# Substitutions in an antibody Fv directed at streptococcal acyl carrier protein

The binder covers a mostly helical surface of Streptococcus acyl carrier protein, where lysines and small or nonpolar side chains lie beside several acidic groups.

Target sequence: MTKEDILAKMQKMIVEQLGEDDIEVTMDTNFKDDLGADSITLTEFVINVEDEFDLEILDEEVEDVRTMGQMVDYLYEKTK

Starting Fv: VH: QVQLVESGPGRVKPSQTLSLTCTVSGDSVSKSTYVWNWIRQPAGKELEWIGRIRSNGRTRYNPSLKSRVTISVDRSKNEFSLTLNSVTAADTAVYFCGRGGLTTPIAYWGQGTLVTVSS VL: AIQMTQSPSTLSASVGDRVTITCRASQDIYFFLAWYQQKPGKAPKLLIYDASKLESGVPTRFSGSGSGTEFTLTISSLQPDDFASYYCQQYFDDITFGRGTKVEIK

Co-folded model of the target and the binder:
């Protein structure tokens, strides 16, 4: 799975979670600043990612994630 | 190992309501990323997606059926269901339930149940 | 709704033939495309997901390719068990199916 493929999945998941069809995400998209995500929203997103990718994500592995690109990079390393 | 089983009456009279239940075993309807689908197929014809529901109750329906369709989920029974109002002979089909995900296709299907609309 | 145009509708082939089935989407669906096999009286069976990934337990003679709007299912050497109907499905948005391709013995 390429990073572009992962980003497309992240786009689809965030649209579904937020309920807004017109959201566009890039590698630089900031969860807090661009999407308005608080810690509860980001936690829910990570849980959905674990379930969708069939992964276990430790809190410490993603505690410093701020952008979609950081999440994509993490998932790329976990799924290659 | 997830298993889906459709149940309901095999015959429904015209103008009445078709109701089906999909019983899920081996996994939970409450998992937030699972998407629970109804699909139908008239004999010798194409697959038609009817709609889907998530555990939070959020639904999407095929626009051609939307005015007549309701899909619901019962977390306590680990089931989801289909209601199709005002049926005609055109609603005669094999009805399938299926599980997909937010970014994955329908990988798990029930065996299907034939529903015949006739007087 | 995203329309899926599948071709051909019917295909006659012999055991050992290379079979190619195509689907075209009415808009960009990226890689969100699956292929199913269906035999009479049975539920569809998932063969390929994410346009090109082989589902577990599916023979390697099945392959998928494409992205965006054009997608292809290929059976490299047709076997007797492969005479069936095949459907594409997009799952980028509300699910739609192709109309199917019946693969028949020549």
């Amino acid at each position: 799975m390429t990073k572009e493929d992962i980003l497309a999945k992240m786009q689809k998941m965030i649209v579904e979670q937020l309920g807004e069809d017109d959201i566009e995400v890039t590698m630089d998209t900031n969860f807090k600043d661009d999407l308005g995500a608080d810690s509860i929203t980001l936690t829910e997103f990570v849980i959905n990612v674990e379930d969708e990718f069939d992964l276990e994500i430790l809190d410490e592995e993603v505690e410093d994630v701020r952008t979609m690109g950081q999440m994509v990079d993490y998932l790329y390393e976990k799924t290659k | 190992q997830v298993q889906l089983v459709e149940s309901g009456p095999g015959r429904v009279k015209p103008s009445q309501t078709l109701s089906l239940t999909c019983t899920v075993s081996g996994d939970s309807v409450s998992k937030s990323t699972y998407v629970w689908n109804w699909i139908r197929q008239p004999a010798g014809k194409e697959l038609e997606w009817i709609g889907r529901i998530r555990s939070n109750g959020r639904t999407r329906y095929n626009p051609s059926l939307k005015s007549r369709v309701t899909i619901s989920v019962d977390r306590s029974k680990n089931e989801f269901s289909l209601t199709l109002n005002s049926v005609t002979a055109a609603d005669t089909a094999v009805y399938f339930c299926g599980r997909g995900g937010l970014t994955t296709p329908i990988a798990y299907w029930g065996q299907g149940t034939l529903v015949t609309v006739s007087s | 709704a995203i329309q899926m145009t599948q071709s051909p509708s019917t295909l006659s082939a012999s055991v050992g033939d290379r079979v190619t089935i195509t689907c075209r989407a009415s808009q960009d669906i990226y890689f969100f495309l699956a292929w199913y096999q269906q035999k009479p009286g049975k539920a569809p069976k998932l063969l390929i997901y994410d346009a090109s990934k082989l589902e577990s337990g599916v023979p390697t003679r099945f392959s998928g390719s494409g992205s965006g709007t054009e997608f292809t299912l290929t059976i490299s050497s047709l076997q007797p068990d492969d005479f069936a109907s095949y459907y594409c499905q997009q799952y980028f948005d509300d699910i739609t199916f192709g109309r199917g391709t019946k693969v028949e013995i020549k």

All structures and outcomes here are computed predictions, not laboratory measurements. Binder residues are marked HC (heavy chain) or LC (light chain), and unmarked residues belong to the target. Numbering is sequential along each chain. Each round modifies the template, meaning the best design so far.

## Round 1: HC S32D and HC L102I

HC Ser32 in CDR-H1 hydrogen-bonds to Asn48, while HC Leu102 in CDR-H3 rests against Glu16 and makes backbone hydrogen bonds to Lys12 and Glu52. The substitutions likely leave complex formation unaffected, and the template stays. HC Asp32 loses the Asn48 bond, and HC Ile102 gains Met13 but drops the Lys12 bond, so gains and losses may cancel.

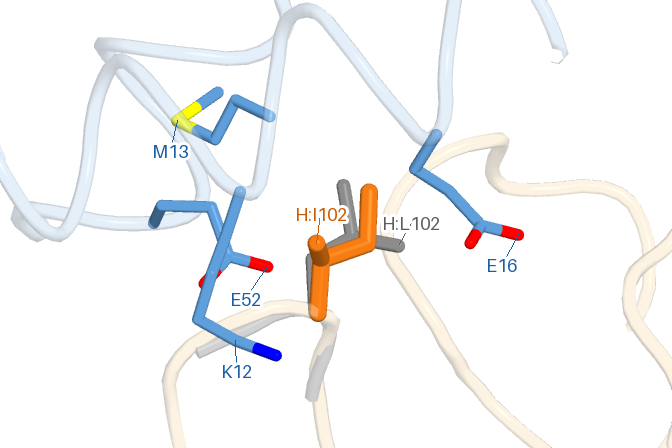
HC L102I near Lys12, Met13, Glu16 and Glu52, with the old side chain gray, the new one orange and target residues blue. Throughout, dashed lines are the polar contacts of just the one model drawn; the text follows the consensus of the predictions, so the two can differ.

## Round 2: HC L102M and HC T104S

HC Leu102, against Glu16, changes along with HC Thr104, which grazes Lys9 and Glu52. Predicted binding is stronger, and this variant becomes the template. HC Met102 keeps the backbone bonds and also reaches Met13 and Asn48, while HC Ser104 only brushes Glu52. HC Arg60 gains a salt bridge to Asp21. Flexible methionine may fit the surface better, although neither substitution is tested alone.

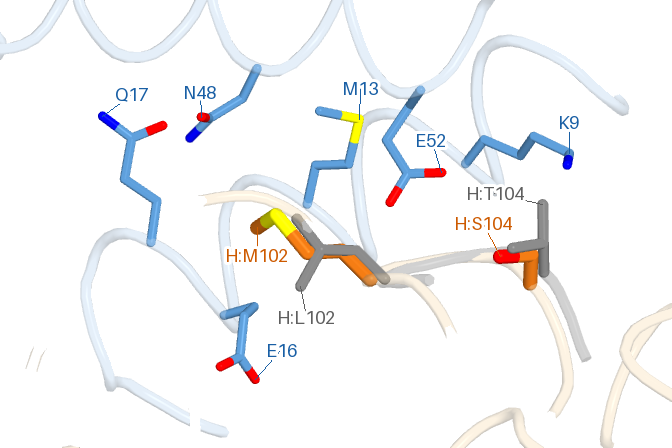
HC L102M and HC T104S near Lys9, Met13, Glu16, Asn48 and Glu52.

## Round 3: HC T103F

HC Thr103 in CDR-H3 lies against Lys9, Lys12 and Met13 and hydrogen-bonds to Glu52. The computed verdict is inconsequential, so threonine remains. The ring reaches Phe53 but makes no hydrogen bond to Glu52, and the binder shifts, losing CDR-H1 contacts with Asn48 and Asp51. These losses plausibly offset the added packing.

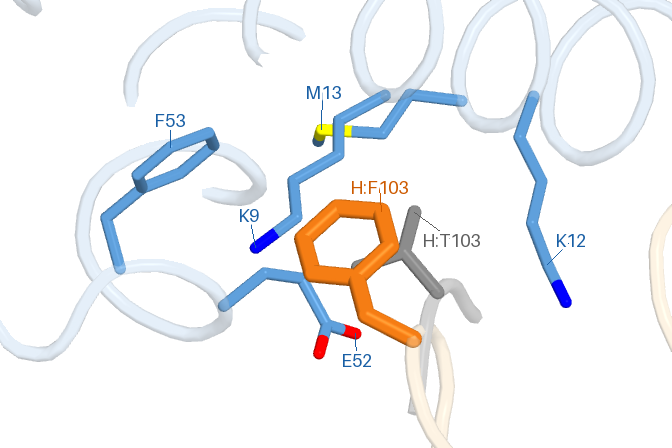
HC T103F among Lys9, Lys12, Met13, Glu52 and Phe53.

## Round 4: HC S104T and LC F32K

HC Ser104 skims Glu52, and LC Phe32 in CDR-L1 covers Ala8, Lys9 and Lys12. Predicted affinity stands far below that of the template, and the pair is discarded. The variant cannot be placed reliably, so its contacts are unknown. Replacing an aromatic ring with a positive charge beside target lysines is a plausible cause.

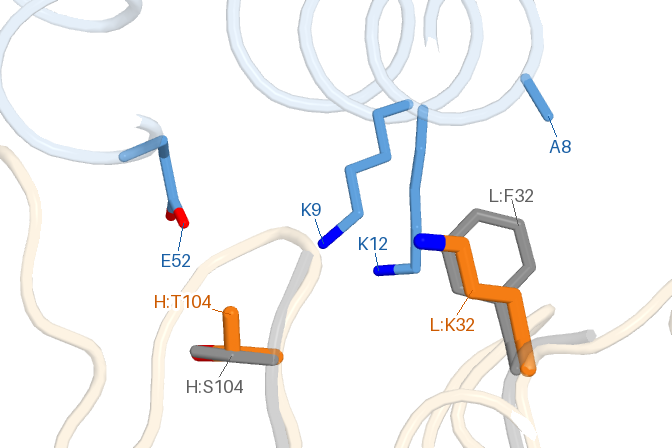
LC F32K and HC S104T laid onto the earlier design's pose, near Ala8, Lys9, Lys12 and Glu52.

## Round 5: HC R58L and LC F92L

HC Arg58 in CDR-H2 hydrogen-bonds to the Glu16 backbone, and LC Phe92 in CDR-L3 grazes Lys12. Binding is expected to increase, and both substitutions are carried forward. The leucines make only marginal contact, while HC Thr103 regains a hydrogen bond to Lys9. The contacts do not clearly explain the gain.

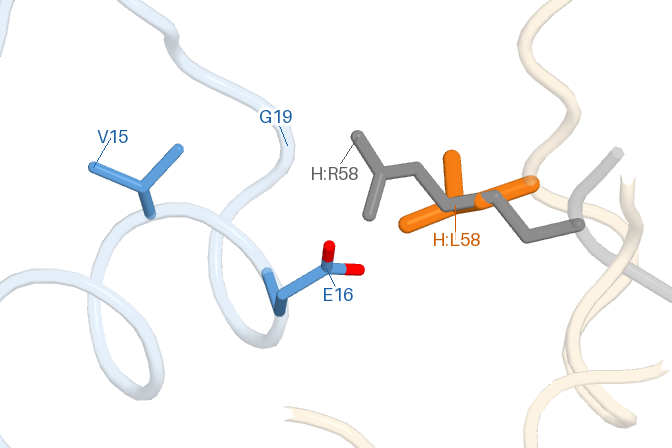
HC R58L beside Val15, Glu16 and Gly19.

## Round 6: HC R52H and HC R60N

These CDR-H2 arginines form salt bridges with Glu16 and Asp21, respectively. The modelled association is weaker than in the template, which is retained. HC His52 scarcely reaches Glu16, and HC Asn60 has no persistent contact. Shorter, largely neutral side chains probably cannot replace the charge pairing.

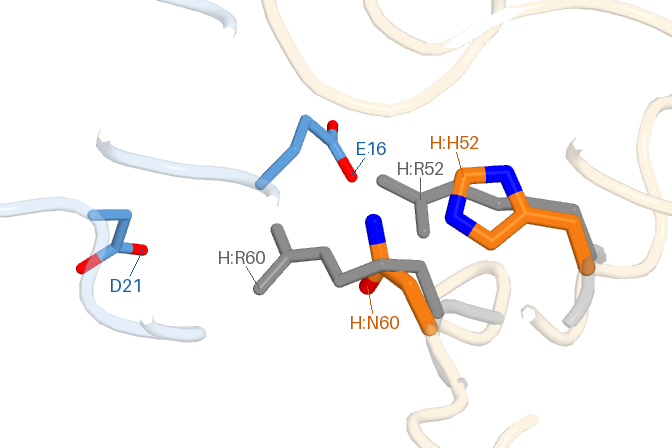
HC R52H and HC R60N with Glu16 and Asp21.

## Round 7: HC T33I and LC F32T

HC Thr33 in CDR-H1 sits against Asn48 and Asp51, and LC Phe32 against Ala8, Lys9 and Lys12. The pair likely disfavors complex formation strongly and is not kept. No dependable bound structure emerges. Loss of the LC ring, shared with round 4, is a suspect, but the two effects are not separated.

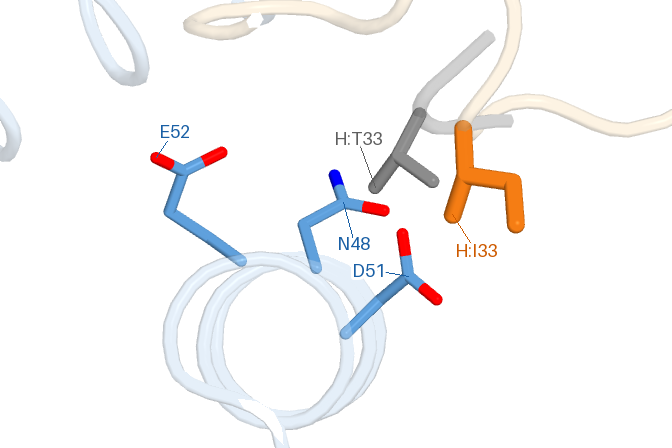
HC T33I near Asn48, Asp51 and Glu52.

## Round 8: HC R54K and LC F32L

HC Arg54 in CDR-H2 hydrogen-bonds to the Glu16 backbone, and LC Phe32 spans Ala8, Lys9 and Lys12. This variant's predicted binding is weaker, so the template stands. HC Lys54 preserves the bond, whereas LC Leu32 keeps only slight contact with Lys12. Leucine may lack the broad face needed to cover the lysines' aliphatic stems.

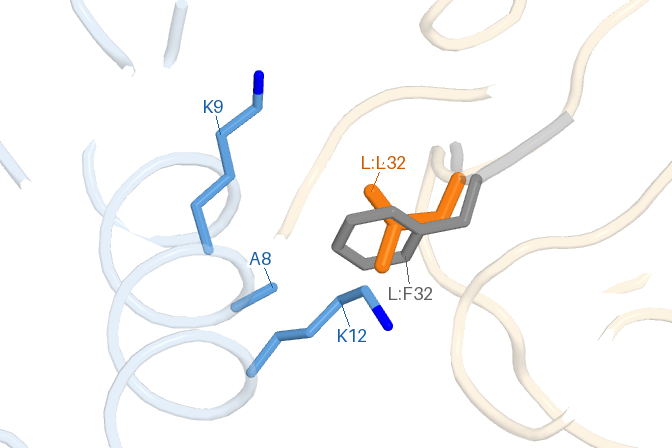
LC F32L beside Ala8, Lys9 and Lys12.

## Round 9: HC G101L

HC Gly101 in CDR-H3 makes minimal contact with Glu52. The predicted effect is inconsequential, and glycine stays. Leucine settles against Glu52, but other HC contacts with Asp51, Met13 and Lys9 are lost, which suggests an even trade.

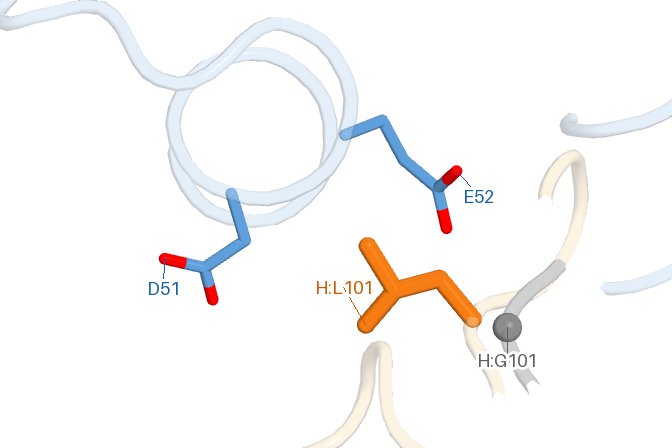
HC G101L beside Asp51 and Glu52.

## Round 10: LC Y30V

LC Tyr30 in CDR-L1 has no lasting contact with the target. Computed affinity after the substitution stands above that of the template, and valine is adopted. It lightly touches Ala8, and HC Met102 gains a backbone hydrogen bond to Glu52. A smaller residue at the rim may ease seating, though the contacts offer little evidence.

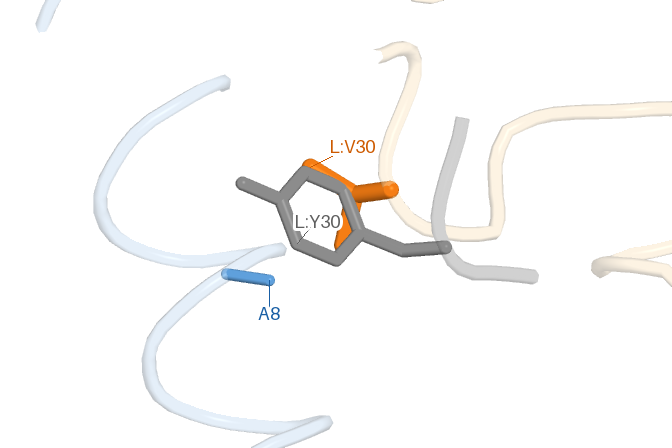
LC Y30V next to Ala8.

## Round 11: HC M102L and LC L92F

Both substitutions restore starting residues. HC Met102 contacts Met13, Glu16 and Asn48, and LC Leu92 grazes Lys12. Binding is expected to decrease, so neither reversion is kept. HC Leu102 exchanges packing with Met13 for packing with Glu52, while LC Phe92 remains peripheral. This fits a preference for methionine without isolating it.

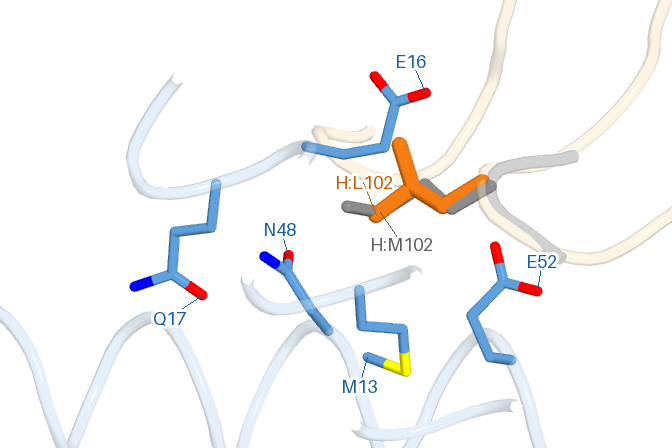
HC M102L among Met13, Glu16, Gln17, Asn48 and Glu52.

## Round 12: HC M102Y

HC Met102, which spans Met13, Glu16 and Asn48, now changes alone. The modelled association is weaker, and methionine stays. Tyrosine loses the Asn48 contact and the backbone bond to Glu52, and HC Thr103 loses Met13. The rigid ring probably fits this site less well than a flexible chain.

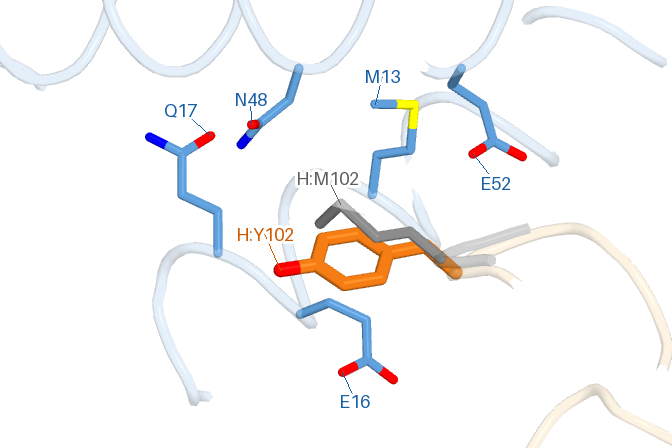
HC M102Y among Met13, Glu16, Gln17, Asn48 and Glu52.

## Round 13: HC T33S

HC Thr33 rests against Asn48 and Asp51. The substitution likely favors complex formation and enters the template. Serine hydrogen-bonds to Asp51 while staying close against it, and HC Lys31 gains a salt bridge to the same residue. Removing the methyl group may allow better polar geometry around this carboxylate.

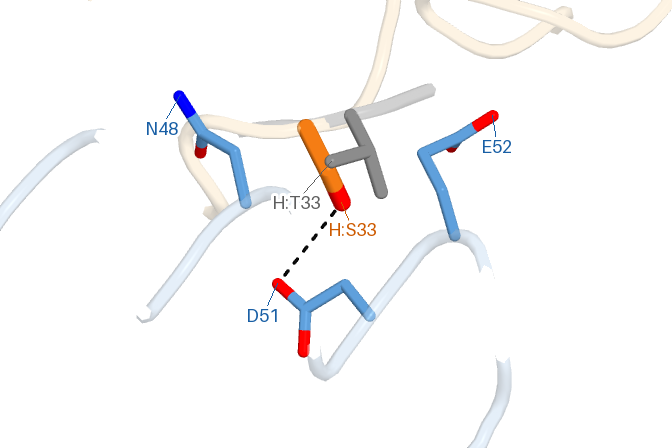
HC T33S near Asn48, Asp51 and Glu52.

## Round 14: HC G101L

HC Gly101 still only skims Glu52, now with HC Ser33 present. The variant's predicted binding is on par with that of the template, which is unchanged. Leucine again meets Glu52, and CDR-H1 gains contacts with Glu44 and Asn48. Losses elsewhere, including the salt bridge from HC Arg54 to Glu16, may balance these.

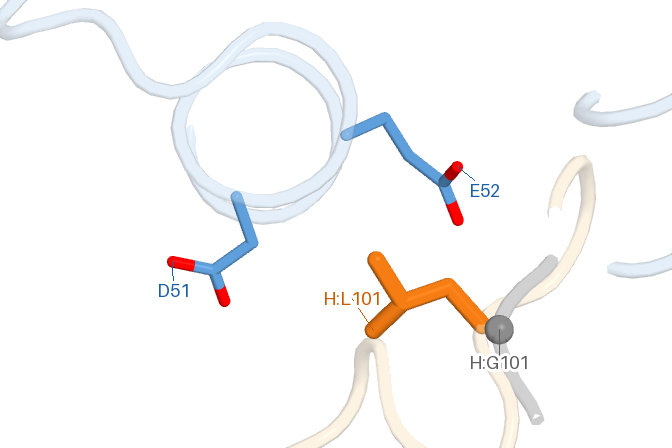
HC G101L with Asp51 and Glu52.

## Round 15: HC G101D and LC Y91V

HC Gly101 borders Glu52, and LC Tyr91 in CDR-L3 hydrogen-bonds through its backbone to Lys12. Predicted affinity stands below that of the template, and both substitutions are dropped. LC Val91 keeps the backbone bond, but HC Asp101 puts a negative charge near Glu52. HC Arg52 also comes close to Lys12, and HC Arg54 loses its Glu16 salt bridge. Repulsion is a likely contributor.

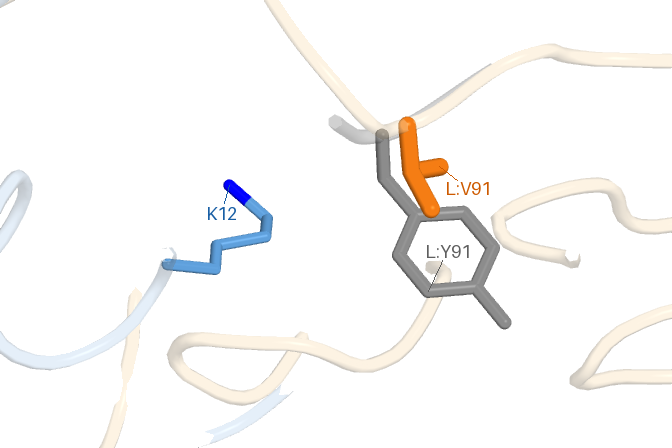
LC Y91V beside Lys12.

## Round 16: HC S33I and HC G101L

HC Ser33 hydrogen-bonds to Asp51, and HC Gly101 grazes Glu52. Binding is expected to increase, and the pair joins the template. HC Ile33 lies across Asn48, Asp51 and Glu52, with a backbone bond to Asn48, while HC Leu101 meets Glu52. HC Ser32 and HC Thr103 gain hydrogen bonds to Glu44 and Lys9, respectively.

Only isoleucine distinguishes this variant from that of round 14, so it appears to help when HC Leu101 is present, perhaps through joint packing around Glu52. This also points toward LC F32T as the liability in round 7, although the backgrounds differ.

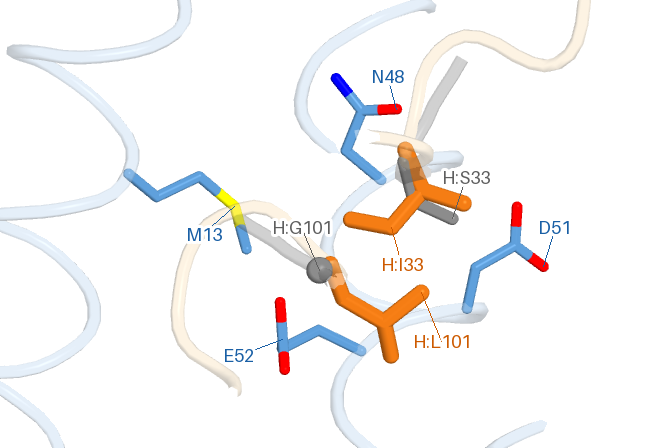
HC S33I and HC G101L near Met13, Asn48, Asp51 and Glu52.

## Round 17: HC R52Q and LC F32I

HC Arg52 forms a salt bridge with Glu16, and LC Phe32 covers Ala8, Lys9 and Lys12. The modelled association is weaker, and the template is retained. HC Gln52 offers Glu16 only a hydrogen bond, and LC Ile32 merely brushes Lys12. Lost charge pairing, lost packing or both may be responsible.

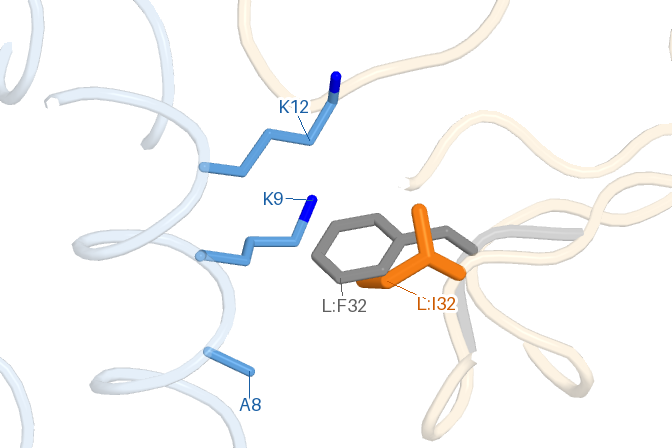
LC F32I beside Ala8, Lys9 and Lys12.

## Final design and target preferences

The best design is that of round 16, with a confidently modelled interface and predicted binding far better than at the start. Its net substitutions are HC T33I, R58L, G101L, L102M and T104S, and LC Y30V and F92L.

Final Fv: VH: QVQLVESGPGRVKPSQTLSLTCTVSGDSVSKSIYVWNWIRQPAGKELEWIGRIRSNGLTRYNPSLKSRVTISVDRSKNEFSLTLNSVTAADTAVYFCGRGLMTSPIAYWGQGTLVTVSS VL: AIQMTQSPSTLSASVGDRVTITCRASQDIVFFLAWYQQKPGKAPKLLIYDASKLESGVPTRFSGSGSGTEFTLTISSLQPDDFASYYCQQYLDDITFGRGTKVEIK

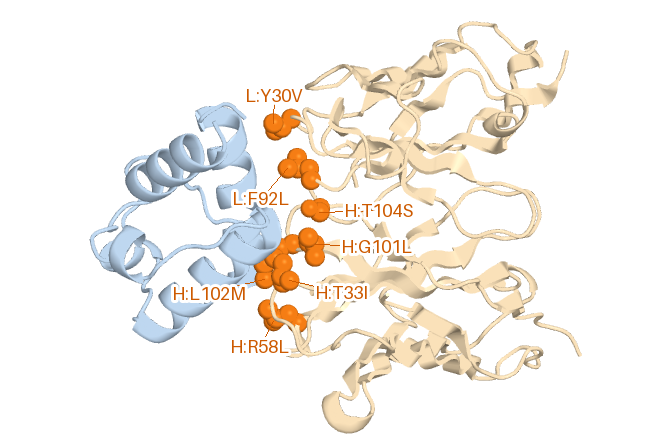
The final complex, with the target pale blue, the binder pale orange and side chains that differ from the start as orange spheres.

The predictions favor aromatic cover over Ala8, Lys9 and Lys12, supplied by LC Phe31 and LC Phe32, with LC Asp50 pairing with Lys9 and a small LC Val30 at the rim. At the center, they favor flexible HC Met102 beside HC Thr103, which both packs and hydrogen-bonds. Around Asn48, Asp51 and Glu52, they favor nonpolar HC Ile33 together with HC Leu101, although that leucine alone brings no gain. HC Lys31, HC Arg52 and HC Arg60 supply positive partners for Asp51, Glu16 and Asp21.

The predictions argue against tyrosine at HC 102. They also disfavor every variant that replaces LC Phe32, removes the charge of HC Arg52 or places an acid at HC 101, though each of these warnings rests on paired substitutions.